# Substitutions in a minibinder against ribosomal protein uL22

The target is large ribosomal subunit protein uL22 from Chloroflexota.

Target sequence: MAIAKRKNIGISDYKLRLVIEQIKGKMVNDAIPLLTFMTSPASKEILKILNSAIANAENNDLRTRDNLKITRITADRATWIRRYRPKARGRAGAFDRPTSHLTIEVEEAENS

Starting binder sequence: SYEERKEDLIELAEEALYIVRKTKDRKLKLDLLATNLRLAEEVAAGGDEEIQRYVDEIREAYEEVAQ

All structures and effects on binding described here are computed predictions, not measurements.

## Round 1: Leu28Met

Q: Does Leu28Met, in the binder's second helix, weaken predicted binding?

A: No, it strengthens it, and Met28 enters the working design. Both side chains rest against target Leu34. Methionine is longer and more flexible, so it may fit this nonpolar surface more comfortably.

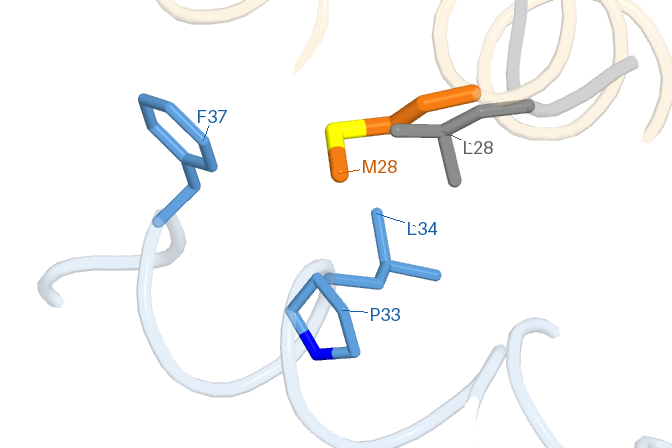
Leu28Met, with the old side chain in gray, the new one in orange, and target Pro33, Leu34 and Phe37 in blue. Only one of the repeated predictions is pictured each time, with dashes for its possible hydrogen bonds; the text follows the consensus of the predictions, so the two can differ.

## Round 2: Glu15Asp

Q: What is the verdict on Glu15Asp, in the binder's first helix?

A: Neutral in the prediction, so Glu15 stays. The shorter aspartate keeps the hydrogen bonds to target Thr39 but gives up packing against Met38 and a bond to the Ser40 backbone. Those lost contacts seem dispensable.

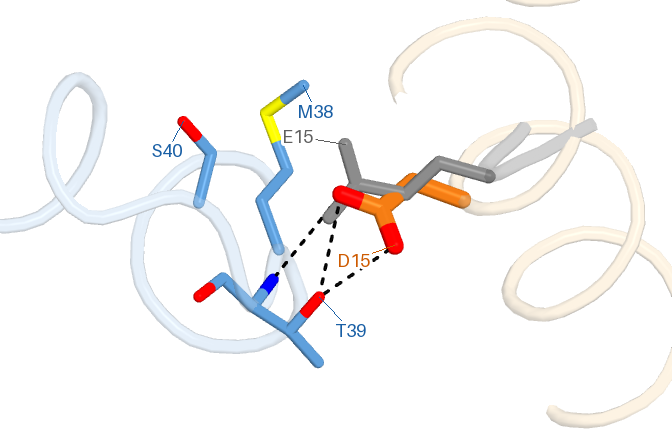
Glu15Asp beside target Met38, Thr39 and Ser40.

## Round 3: Asn36Met

Q: Is the Asn36Met variant predicted to bind worse than the working design?

A: Yes, worse. Asn36, in the binder's second helix, hydrogen-bonds to target Gln22, and with methionine the binder cannot be placed reliably. Losing a polar partner for that glutamine is a plausible cause.

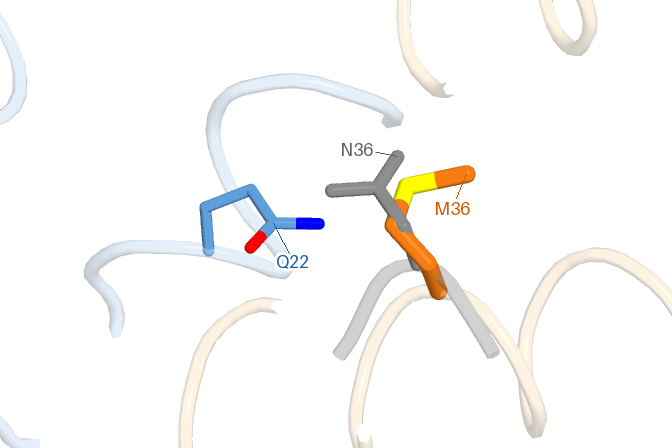
Asn36Met beside target Gln22.

## Round 4: Arg5Trp

Q: Does Arg5Trp favour binding or disfavour it?

A: It is predicted to disfavour it. Arg5, early in the binder's first helix, lies against target Tyr14, whereas the variant's position on the target is uncertain. A rigid ring system may be a poor substitute for arginine's flexible, charged chain.

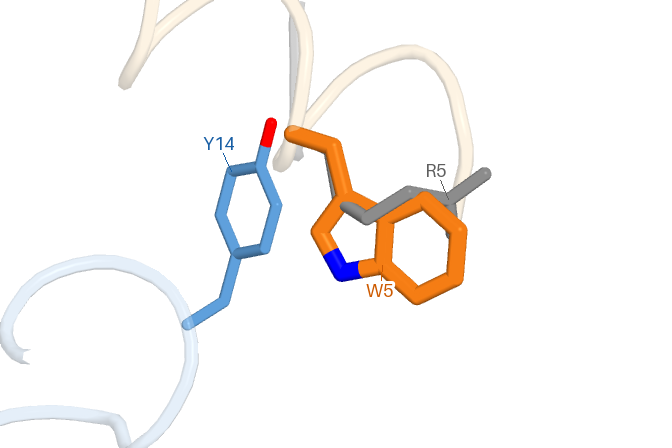
Arg5Trp laid onto the earlier design's pose, with target Tyr14.

## Round 5: Glu15Gln

Q: If Glu15Gln were made in the binder, would binding suffer?

A: No, it is expected to hold steady, and Glu15 is retained. Glutamine still touches target Met38 and hydrogen-bonds to its backbone, in place of the bonds to Thr39 and Ser40. Negative charge appears unnecessary here.

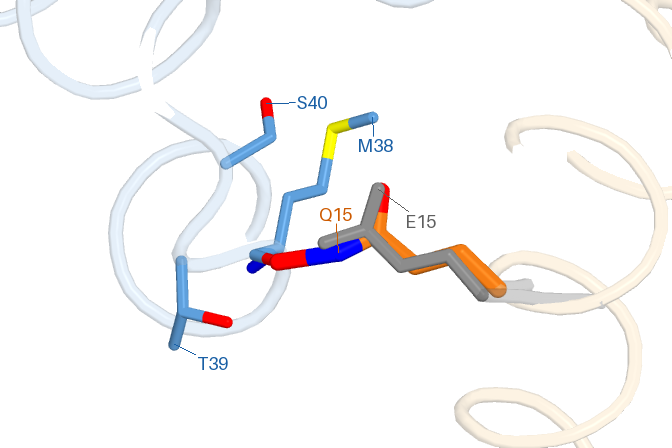
Glu15Gln with target Met38, Thr39 and Ser40.

## Round 6: Asn36Trp

Q: Does Asn36Trp in the binder weaken binding?

A: Yes, predicted binding falls sharply. The amide that bonds to target Gln22 is gone, and no dependable complex emerges. As with methionine, a larger, mostly nonpolar side chain seems ill suited to this polar contact.

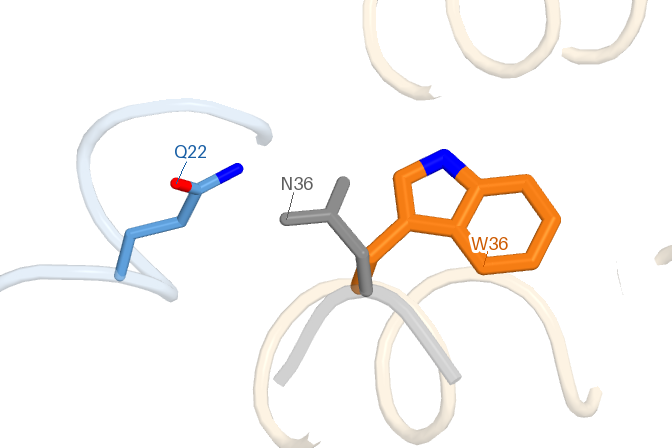
Asn36Trp laid onto the earlier design's pose, with target Gln22.

## Round 7: Arg5Ile

Q: What is the verdict on Arg5Ile in the binder?

A: Strongly detrimental, as modelled. Arginine leans on target Tyr14, but the isoleucine variant has no well-defined binding position. Its short, branched side chain may lack the reach or the charge that suits an aromatic partner.

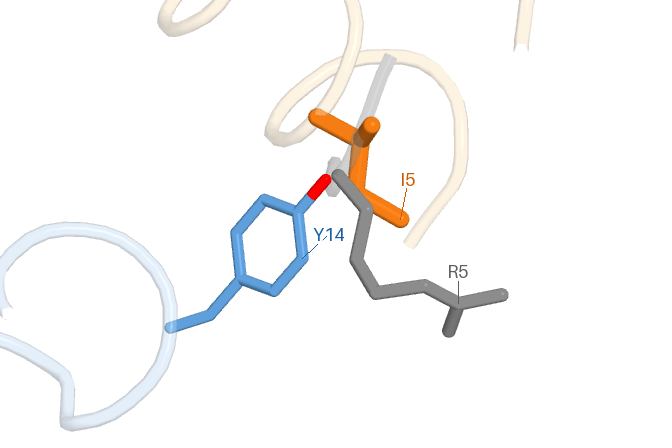
Arg5Ile beside target Tyr14.

## Round 8: Ile19Trp

Q: Is the Ile19Trp variant worse at binding than the working design?

A: Yes, it is predicted to be far worse. Ile19, in the binder's first helix, nestles against target Phe37 and Met38. Tryptophan is also hydrophobic, yet it leaves the binder's placement in doubt, perhaps because it is too bulky for this patch.

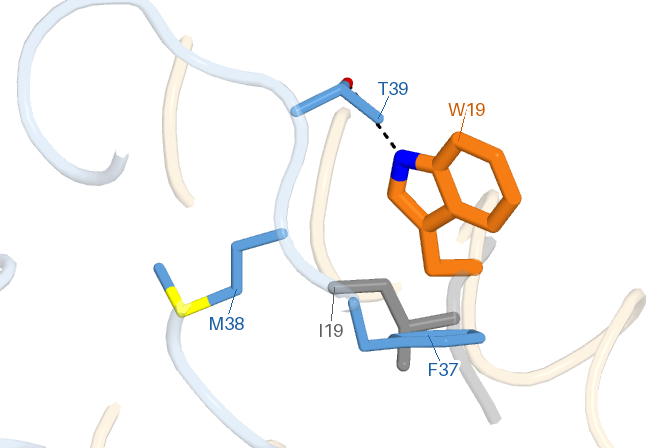
Ile19Trp with target Phe37, Met38 and Thr39.

## Round 9: Glu11Gln

Q: Does Glu11Gln favour predicted binding or disfavour it?

A: Neither, it seems, so the working design is unchanged. Glu11, in the binder's first helix, forms a salt bridge with target Lys15, while glutamine makes no lasting contact. The bridge may be expendable because binder Asp8 also pairs with that lysine.

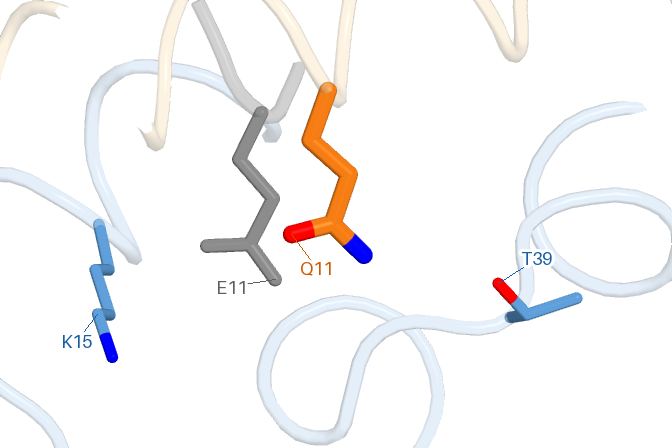
Glu11Gln with target Lys15 and Thr39.

## Round 10: Leu12Met

Q: If Leu12Met were made in the binder's first helix, would binding suffer?

A: No, predicted binding would improve greatly, and Met12 joins Met28 in the working design. Leucine touches only target Leu18, whereas methionine also reaches Val19, Gln22 and Met38. Its long, unbranched chain probably fills space that leucine leaves empty, burying more nonpolar surface.

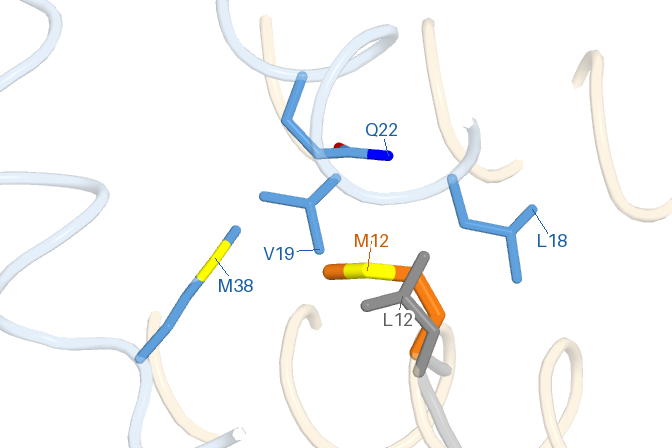
Leu12Met among target Leu18, Val19, Gln22 and Met38.

## Round 11: Thr35His

Q: Does Thr35His weaken binding?

A: Yes, the predicted loss is large. Thr35, in the binder's second helix, sits against target Glu21 and Gln22. The histidine variant yields no trustworthy arrangement, possibly because its ring needs more room than this close approach allows.

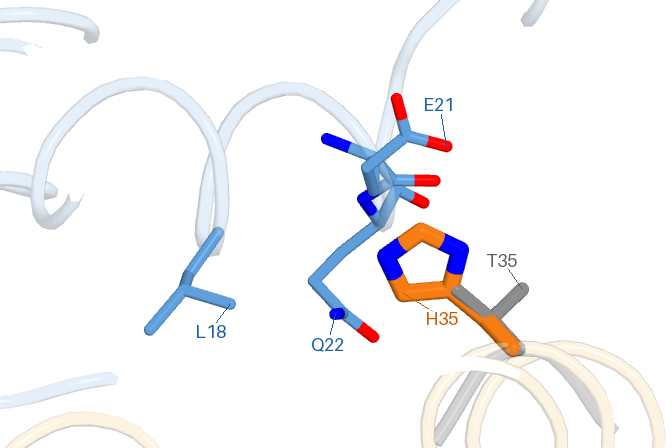
Thr35His laid onto the earlier design's pose, with target Leu18, Glu21 and Gln22.

## Round 12: Arg38Glu

Q: What is the verdict on Arg38Glu, in the binder's second helix?

A: Detrimental to predicted binding. Arginine's salt bridge with target Glu21 disappears, and glutamate finds no stable partner. Elsewhere, binder Leu39 gains contact with target Leu18, while binder Lys27 loses its bridge to target Asp30. Repulsion between the new glutamate and target Glu21 may contribute to the decline.

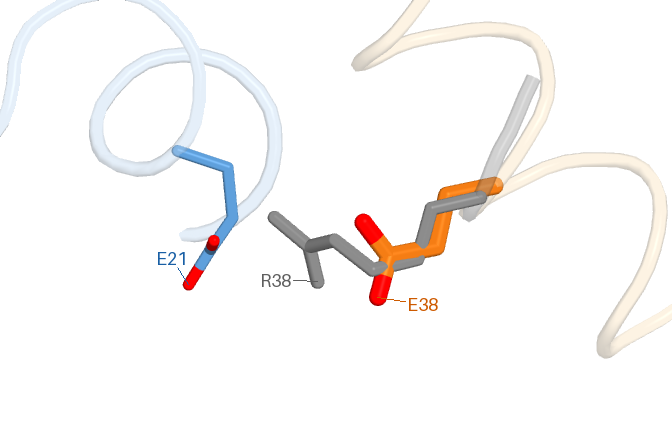
Arg38Glu beside target Glu21.

## Round 13: Arg5Leu

Q: Is the Arg5Leu variant worse at binding than the working design?

A: Yes, far worse in the prediction. Once again, removing the binder's arginine from target Tyr14 leaves the complex poorly defined. Tryptophan, isoleucine and leucine all lose ground, which suggests that hydrophobicity cannot replace whatever arginine supplies, perhaps an attraction between its positive charge and the ring.

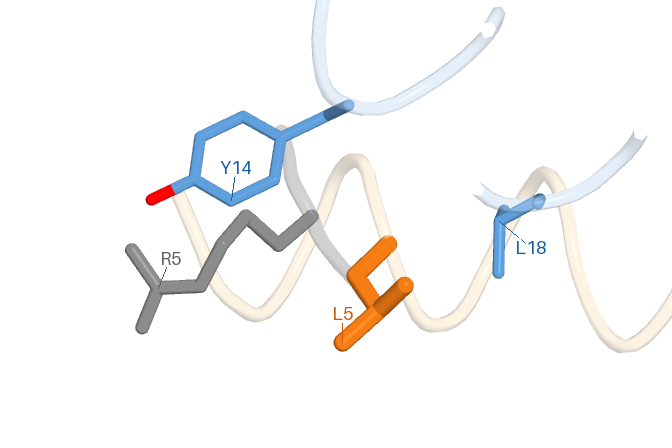
Arg5Leu with target Tyr14 and Leu18.

## Round 14: Leu39Lys

Q: Does Leu39Lys favour binding or disfavour it?

A: It strongly disfavours modelled binding. Leu39, in the binder's second helix, rests against target Glu21. Lysine could in principle pair with that acid, but the variant settles into no convincing position. The cost of partly burying a charge may be responsible.

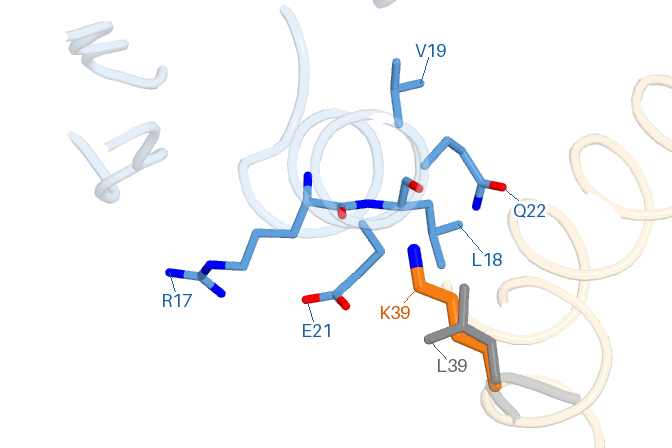
Leu39Lys laid onto the earlier design's pose, with target Arg17, Leu18, Val19, Glu21 and Gln22.

## Round 15: Tyr18Arg

Q: If Tyr18Arg were made in the binder's first helix, would binding suffer?

A: No, it is predicted to improve, and Arg18 is carried into the working design. Neither tyrosine nor arginine touches the target consistently, so the contacts do not explain this gain.

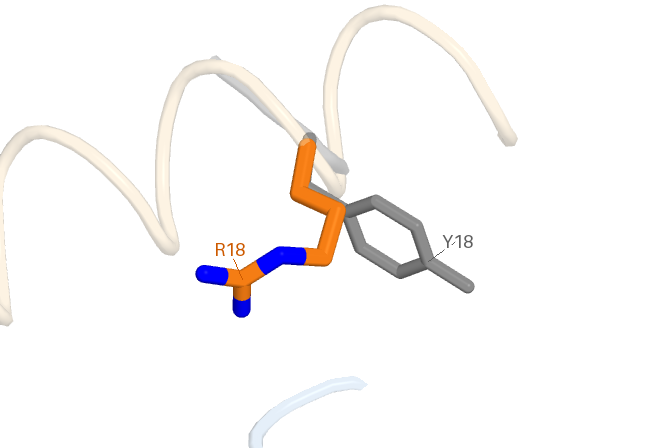
Tyr18Arg, with no target residue close enough to be drawn.

## Round 16: Asp31Glu

Q: Does Asp31Glu, in the binder's second helix, weaken binding?

A: No, computed binding looks unaffected, and Asp31 stays. Either acid forms a salt bridge with target Lys26, whose flexibility may accommodate both lengths. A close approach between that lysine and the similarly charged binder Lys27 also disappears, without evident benefit.

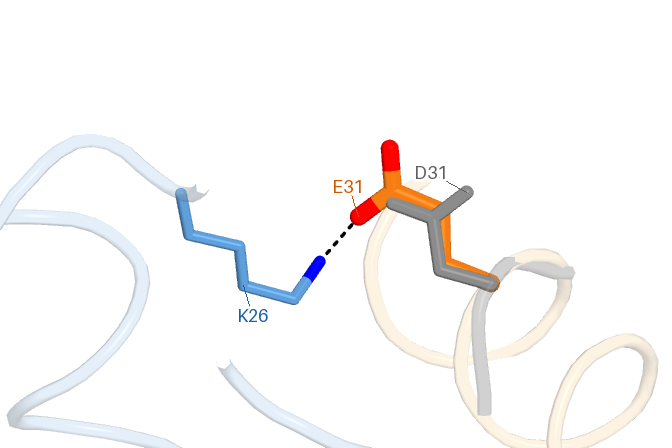
Asp31Glu beside target Lys26.

## Round 17: Ile19Leu

Q: What is the verdict on Ile19Leu in the binder?

A: Detrimental, by prediction. Both isomers touch target Phe37 and Met38, so the contact partners do not account for the difference. Taken with the tryptophan result, it suggests that this patch is sensitive to side-chain shape.

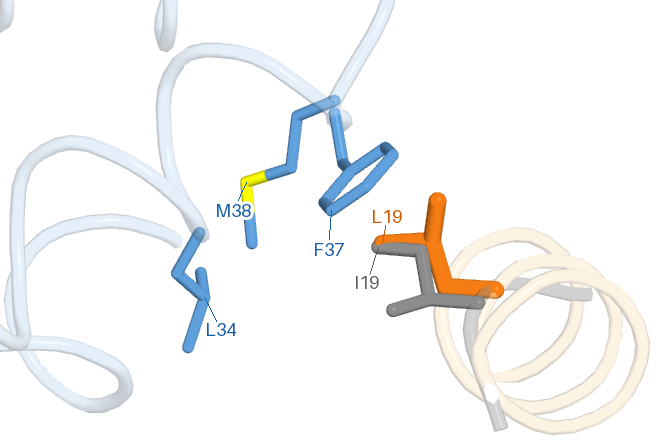
Ile19Leu with target Leu34, Phe37 and Met38.

## Round 18: Arg38Asn

Q: Is the Arg38Asn variant worse at binding than the working design?

A: No, they are predicted to be comparable, and the binder keeps Arg38. Asparagine loses the salt bridge to target Glu21 and makes no persistent contact in its place. The earlier penalty for glutamate therefore probably reflects the added negative charge more than the missing bridge.

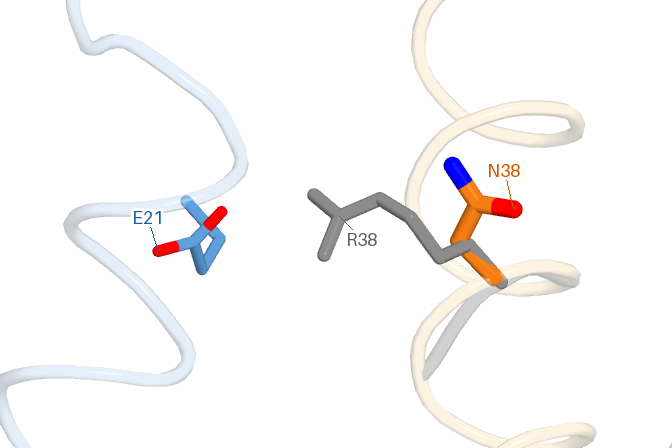
Arg38Asn beside target Glu21.

## The final design: Leu12Met, Tyr18Arg and Leu28Met

The best design carries these three substitutions. It is predicted to bind far better than the starting binder, and its interface is modelled with confidence.

Final binder sequence: SYEERKEDLIEMAEEALRIVRKTKDRKMKLDLLATNLRLAEEVAAGGDEEIQRYVDEIREAYEEVAQ

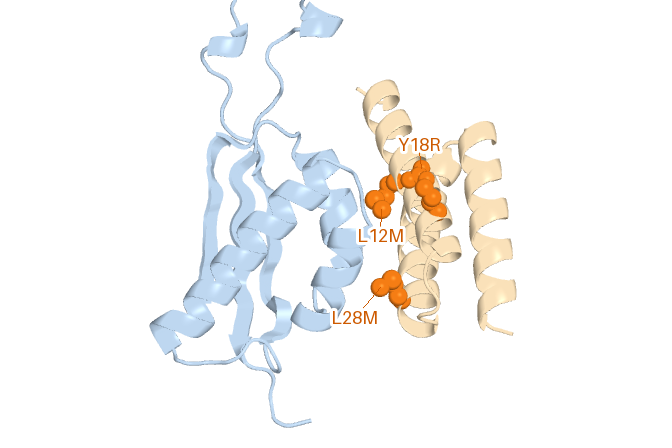
The whole final complex, with the target in pale blue, the binder in pale orange, and the side chains that differ from the start as orange spheres.

## What this target wants from a binder

The predictions favour well-fitted nonpolar side chains over the target surface formed by Leu18, Val19, Leu34, Phe37 and Met38. Methionine is preferred to leucine at binder position 28 and especially at position 12, where it reaches target Leu18, Val19 and Gln22 in the final complex. Binder position 19 does better with isoleucine than with leucine or tryptophan.

Around this core, the predictions favour keeping binder Arg5 against target Tyr14, the compact Thr35 against target Glu21 and Gln22, Asn36 hydrogen-bonded to target Gln22, and Leu39 against target Glu21. Arginine is also preferred to tyrosine at binder position 18, for reasons that remain unclear.

Several charged binder positions are more forgiving. Position 11 accepts glutamine, position 15 aspartate or glutamine, position 31 either acid, and position 38 asparagine, although each was tried only singly. The binder changes to avoid, according to the predictions, are hydrophobic replacements at positions 5 and 36, bulky rings at 19 and 35, lysine at 39, and a negative charge at 38 facing target Glu21.